Q: Which surface of the target, an archaeal DUF3860 domain-containing protein, does this nanobody cover?

Target: MRKRWTEERRLQRMHADWIVGYLRTNGPKTTREIIEAMKQNDLPVQAHILSRALRKSPFVTCIDKIIIEGQQQSVWAFDVDDTSENQ

Starting binder: QVQLQESGGGLEQAGDSLRLSCAASGLISRTSRMGWFRQAPGKEREFVAYINWRTGITYYTNSVKGRFTISRDNAKNTVYLQMNSLKPEDTAVYYCARARSRKLVSAREQYAYWGQGTQVTVSS

Folding the sequences together gives this model.
């Protein structure tokens, strides 16, 4: 049980780091695009797990929501809070 | 306060390129999140491009992806919109503005300190 919890946490951290690096390099992407990119890099992930990880990351922001093929998609970007730009 | 002035508009033929400039004056550290919008006659002002120069993030409406590039010159406090492969559908008054937020950056309501605009006209 404890070994499984530790490995789960390690994999989650690896996925989070990969996502931040991917967005930093490739610019803004939808949740669907991130899932596809992770799949192509042997890091398969379920959409709801990815969405929670993206919301928890201090290094990514949901910068937009757009309609693609009748479905709303969140657009995620490497974008950190800038206190001098807050209103 | 921040003041923005667009320049570089003009009359072009389809397929031509044009670069717009948006010069910012005032407190420069407050201009890191900027956007370009455009308004064609009889239409609403629509999102074109967004930049956060601190993170380097750029983001575009689908109809201009691959043709337009937003960029910034830190030394001149100027944001640019390079428009390649112009189409008649790109004809509009182009405006720059400062984003109030990192969220919903395609929504014009998230922008303030609008410039006065520069006309771009593309003939077929």
């Amino acid at each position: 049980m404890r070994k499984r919890w530790t490995e789960e946490r390690r994999l989650q951290r690896m996925h989070a780091d990969w996502i931040v690096g991917y967005l930093r390099t490739n610019g803004p992407k939808t949740t669907r695009e991130i899932i596809e990119a992770m799949k192509q890099n042997d890091l398969p992930v379920q959409a709801h797990i990815l969405s929670r990880a993206l919301r928890k990351s201090p290094f990514v922001t949901c910068i937009d929501k757009i309609i693609i093929e009748g479905q709303q998609q969140s657009v995620w970007a490497f974008d950190v809070d800038d206190t001098s730009e807050n209103q | 306060q921040v003041q923005l002035q667009e320049s570089g508009g003009g009359l072009e033929q389809a397929g031509d390129s044009l670069r717009l400039s948006c010069a910012a004056s005032g407190l420069i550290s407050r201009t890191s999140r900027m956007g370009w919008f455009r308004q064609a006659p009889g239409k609403e002002r629509e999102f074109v491009a967004y930049i956060n120069w601190r993170t380097g993030i750029t983001y575009y409406t689908n109809s201009v992806k691959g043709r337009f590039t937003i960029s910034r010159d830190n030394a001149k406090n100027t944001v640019y919109l390079q428009m390649n492969s112009l189409k008649p559908e790109d004809t509009a008054v182009y405006y720059c503005a400062r984003a109030r937020s990192r969220k919903l950056v395609s929504a014009r309501e998230q922008y303030a300190y609008w410039g006065q605009g520069t006309q771009v006209t593309v003939s077929s």

A: It covers strands bearing the target's Ile63, Asp64 and Phe78, plus nearby loops, including an acidic stretch from Asp79 to Glu85. Every structure and binding outcome here is computed, not measured.

Q: Does the binder hold on as well with tyrosine 59 to isoleucine and serine 106 to glutamate, numbering sequentially along each chain?

A: No, predicted binding is far weaker, with no reliable pose. In CDR2, Tyr59 originally rests against the target's Pro28, Ile63, Asp64 and Val75. Both it and Ser106 in CDR3 hydrogen-bond to that aspartate, which glutamate might repel.

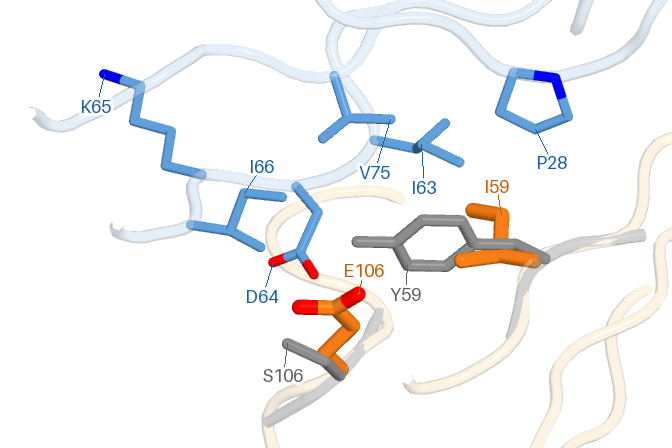
Tyrosine 59 to isoleucine and serine 106 to glutamate on the earlier pose, with old side chains gray, new ones orange and target residues, including Asp64, blue. The close-ups each come from a single predicted structure, whose polar contacts are dashed; a bond that most other predictions lack is treated as absent in the text.

Q: Is the binder improved by arginine 33 to histidine and serine 106 to lysine?

A: It appears not; modelled binding worsens. Lysine forms a salt bridge with target Asp64, but histidine in CDR1 loses arginine's bridge to target Glu85, and the pose shifts.

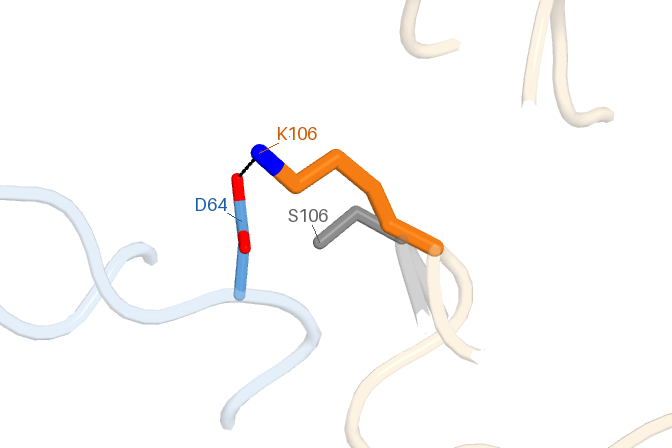
Serine 106 to lysine beside target Asp64.

Q: Should threonine 55 to asparagine with tyrosine 59 to isoleucine keep, gain or lose binding?

A: A large loss is predicted. No dependable pose emerges. Threonine's CDR2 packing against target Phe78 and Asp79 may matter, but the missing tyrosine ring is a suspect shared with the first trial.

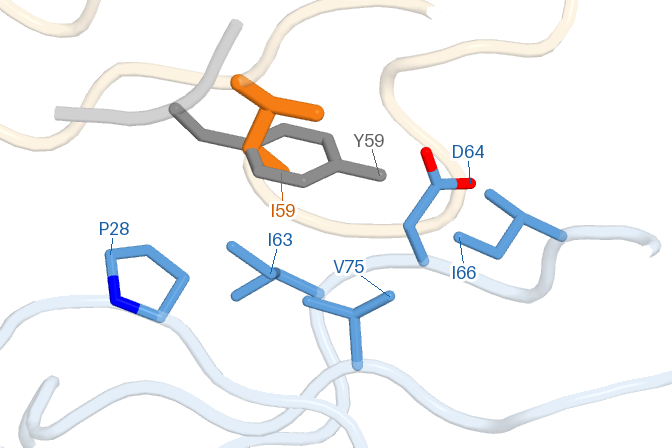
Tyrosine 59 to isoleucine near target Pro28, Ile63 and Val75.

Q: Does the grip survive tyrosine 50 to arginine and tyrosine 59 to histidine?

A: No, it is expected to weaken sharply, and the pose is uncertain. Binder Tyr50 only grazes target Asp79 beforehand, so suspicion again falls on replacing the well-packed Tyr59.

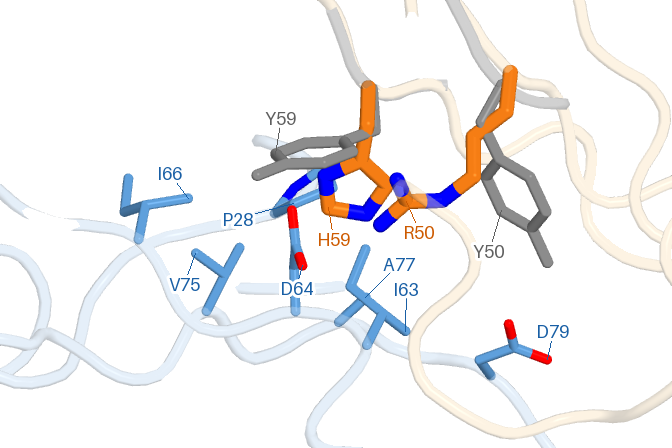
Tyrosine 50 to arginine and tyrosine 59 to histidine on the earlier pose, near target Asp64 and Asp79.

Q: Do threonine 31 to asparagine and isoleucine 57 to valine improve things?

A: It appears so; predicted binding strengthens, making this the current lead. The smaller valine still meets target Pro28 and Phe78, while position 31 in CDR1 stays peripheral. Binder Arg33 gains a salt bridge to target Asp79, perhaps offsetting hydrogen bonds lost elsewhere.

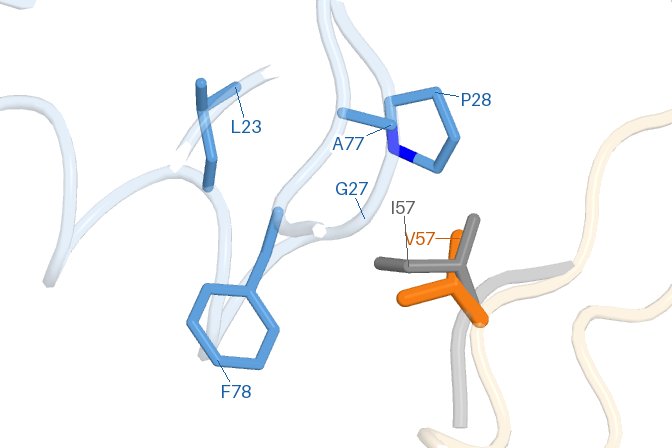
Isoleucine 57 to valine near target Pro28, Ala77 and Phe78.

Q: What is expected from arginine 102 to alanine and serine 106 to glycine?

A: Much weaker predicted binding than the current lead, with no trustworthy pose. These CDR3 changes remove arginine's salt bridges to target Asp79 and Asp81 and serine's hydrogen bond to target Asp64, plausibly costing the loop its anchors.

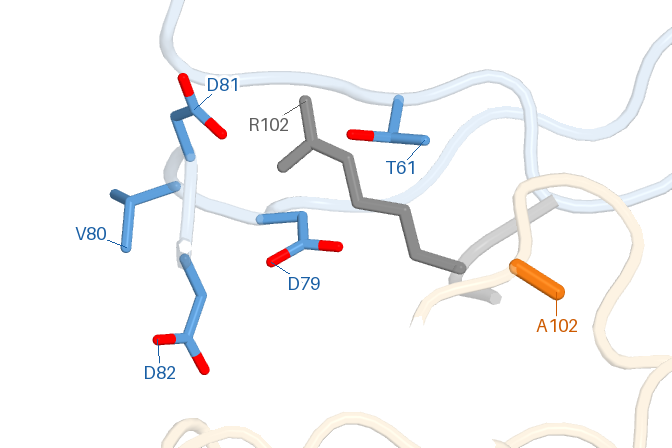
Arginine 102 to alanine on the earlier pose, near target Thr61, Asp79 and Asp81.

Q: Does it hold as well with threonine 55 to valine and valine 105 to proline?

A: Yes, and better, by prediction, so both changes join the current lead. Valine keeps threonine's contact with target Phe78 and may suit that nonpolar ring better. Proline still lies against target Ile63, though it cannot donate a backbone hydrogen bond. Its rigidity may help arrange CDR3, where Arg102 gains hydrogen bonds to target Pro58 and Thr61.

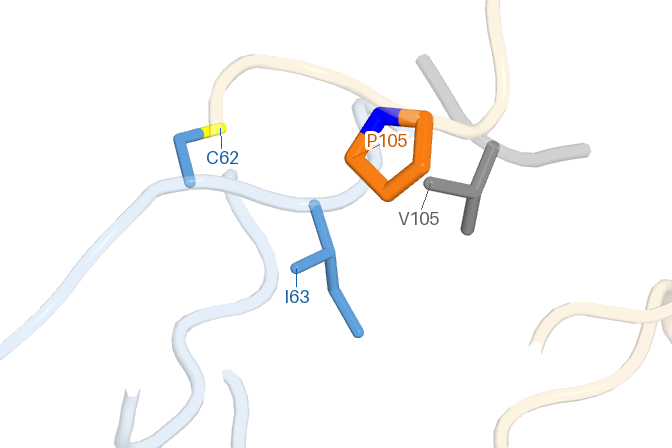
Valine 105 to proline beside target Cys62 and Ile63.

Q: Is it improved by valine 57 to phenylalanine and arginine 100 to glutamine?

A: Apparently not; computed binding falls steeply, leaving no convincing pose. Beforehand, valine only brushes target Pro28, Ala77 and Phe78, and arginine skims target Asn86. Such light contacts explain little, though phenylalanine may be too bulky.

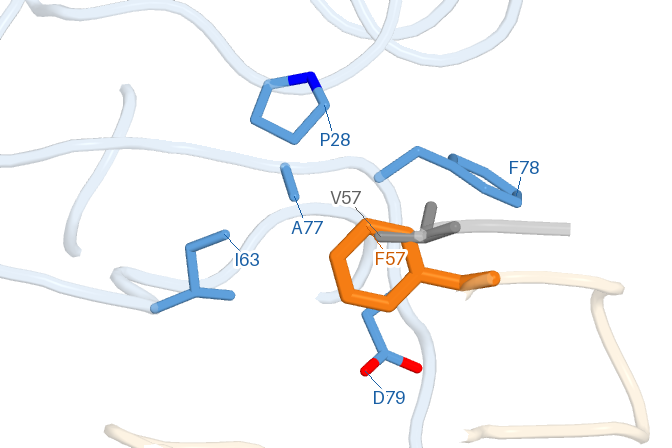
Valine 57 to phenylalanine near target Pro28, Ala77 and Phe78.

Q: Would arginine 54 to asparagine and proline 105 to arginine keep, gain or lose binding?

A: They are predicted to lose a great deal. Asparagine gives up CDR2's salt bridges to target Asp82 and Glu85, the new arginine fails to reproduce proline's packing against target Ile63, and the binder moves.

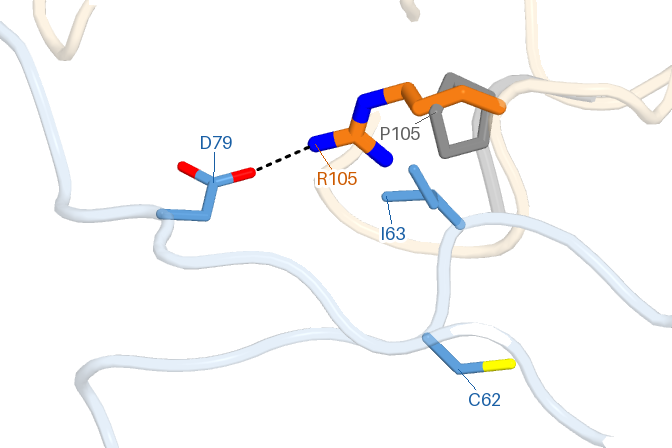
Proline 105 to arginine near target Cys62 and Ile63.

Q: Is the hold preserved with arginine 54 to asparagine and arginine 102 to histidine?

A: No, the modelled hold is far weaker. Position 54 again loses its salt bridges. Histidine still touches target Thr61 and Asp81, but probably lacks the reach for arginine's hydrogen bonds to the target backbone at Ser57, Pro58, Val60 and Asp79.

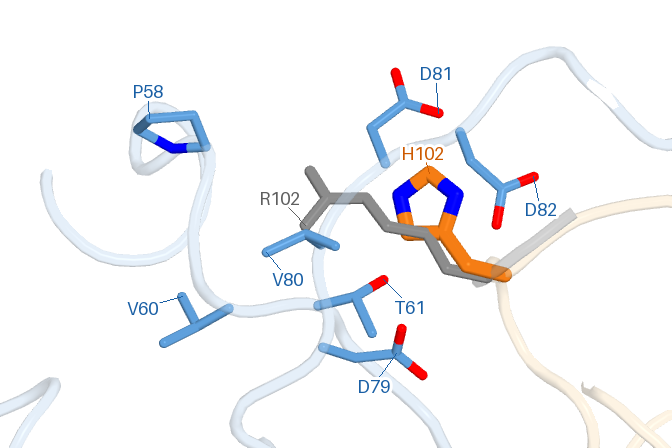
Arginine 102 to histidine near target Pro58, Thr61 and Asp81.

Q: Do serine 32 to arginine and serine 106 to glutamine help?

A: It seems not; predicted binding drops heavily, and the placement is unreliable. Binder Ser32 hardly reaches target Glu85, whereas binder Ser106 hydrogen-bonds to the target's Ile63 backbone and Asp64. Glutamine may be too long for that close fit.

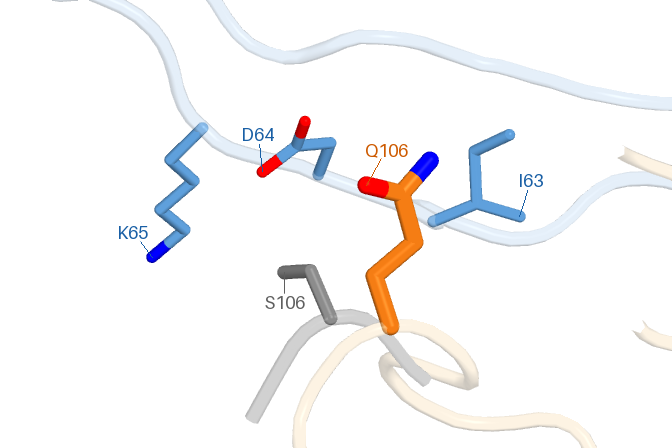
Serine 106 to glutamine beside target Ile63, Asp64 and Lys65.

Q: What is the forecast for arginine 102 to glycine and proline 105 to isoleucine?

A: Binding is expected to weaken. Glycine loses arginine's network along the target backbone. In a shifted pose, isoleucine nestles against target Thr61 and Ile63, and binder Arg33 pairs with target Asp81, which may partly compensate.

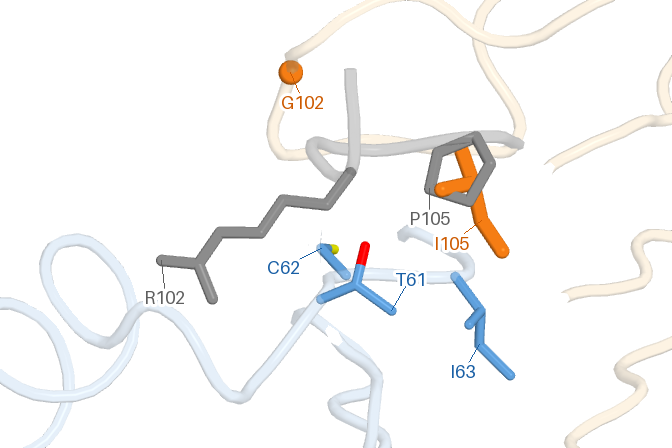
Arginine 102 to glycine and proline 105 to isoleucine near target Thr61 and Ile63, with the old binder laid onto the new pose.

Q: Does it hold as firmly with tyrosine 59 to histidine and serine 106 to arginine?

A: No, far less firmly in the prediction. Histidine retains only the contact with target Ile63. Arginine touches target Asp64 without forming a salt bridge, and both positions lose their hydrogen bonds to it.

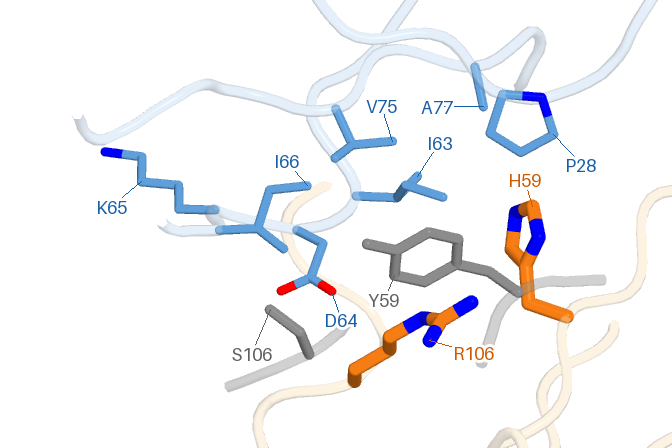
Tyrosine 59 to histidine and serine 106 to arginine around target Ile63 and Asp64.

Q: Is the binder improved by asparagine 52 to alanine and glutamine 110 to alanine?

A: It appears so; computed binding improves, and this becomes the current lead. Position 52 in CDR2 gives up its hydrogen bond to target Asp79, while binder Val55 settles against that residue. Position 110 has no consistent contact before or after. The contacts do not clearly explain the gain.

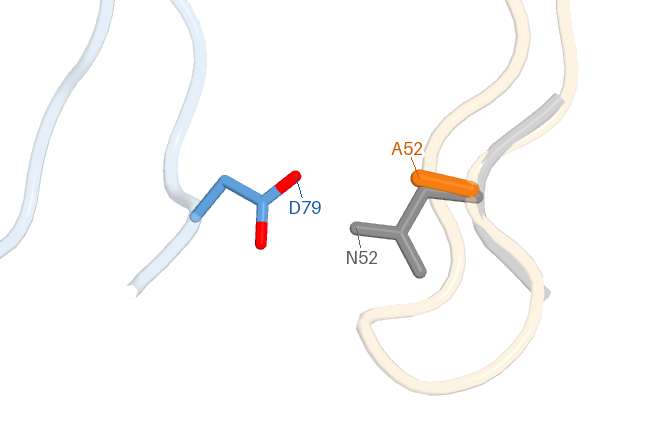
Asparagine 52 to alanine beside target Asp79.

Q: Should valine 57 to leucine and proline 105 to aspartate keep, gain or lose binding?

A: A severe loss is expected. The pose shifts, and these positions let go of target Pro28 and Ile63, respectively. Aspartate probably makes a poor partner for a nonpolar side chain on an already acidic surface.

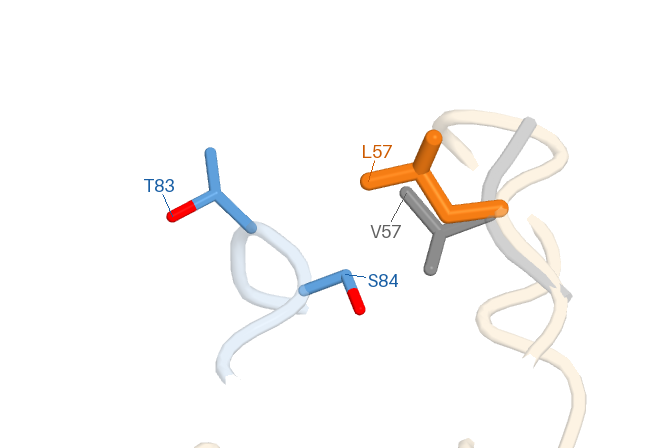
Valine 57 to leucine with target Thr83 and Ser84, the old binder laid onto the new pose.

Q: Does it hold as well with serine 32 to glycine and valine 55 to alanine?

A: Yes, about as well by prediction, so the current lead stays. Position 32 makes no lasting contact either way. Alanine loses target Phe78 but keeps Asp79, while binder Val57 picks up target Ala77, possibly balancing the loss.

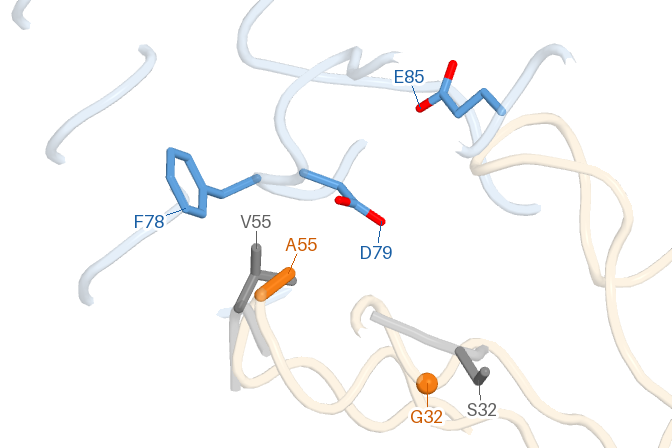
Serine 32 to glycine and valine 55 to alanine with target Phe78, Asp79 and Glu85.

Q: Which design is best overall?

A: The current lead, predicted to bind far better than the start. It carries Asn31, Ala52, Val55, Val57, Pro105 and Ala110.

Final binder: QVQLQESGGGLEQAGDSLRLSCAASGLISRNSRMGWFRQAPGKEREFVAYIAWRVGVTYYTNSVKGRFTISRDNAKNTVYLQMNSLKPEDTAVYYCARARSRKLPSAREAYAYWGQGTQVTVSS

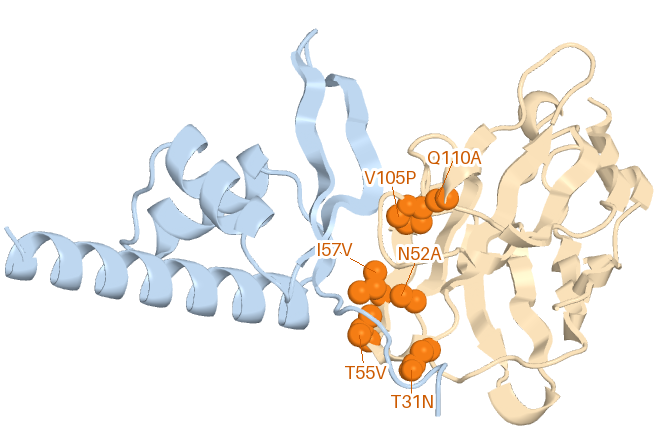
The whole final complex, with the target pale blue, the binder pale orange and changed side chains as orange spheres.

Q: What does this target want from a binder?

A: The predictions favor an aromatic Tyr59 and a small, polar Ser106 on the binder, both engaging target Ile63 and Asp64. They also favor long, positive side chains facing the acidic loop: binder Arg33, probably Arg54, and Arg102, which reaches the target backbone too. Compact nonpolar binder residues complete the fit, with Pro105 against target Ile63, Val57 against target Pro28, and valine or alanine at 55 against target Asp79.

They disfavor replacing those arginines or Tyr59, enlarging binder positions 57 or 106, and putting charge at 105. Because every trial pairs its changes, each single-position preference remains an inference.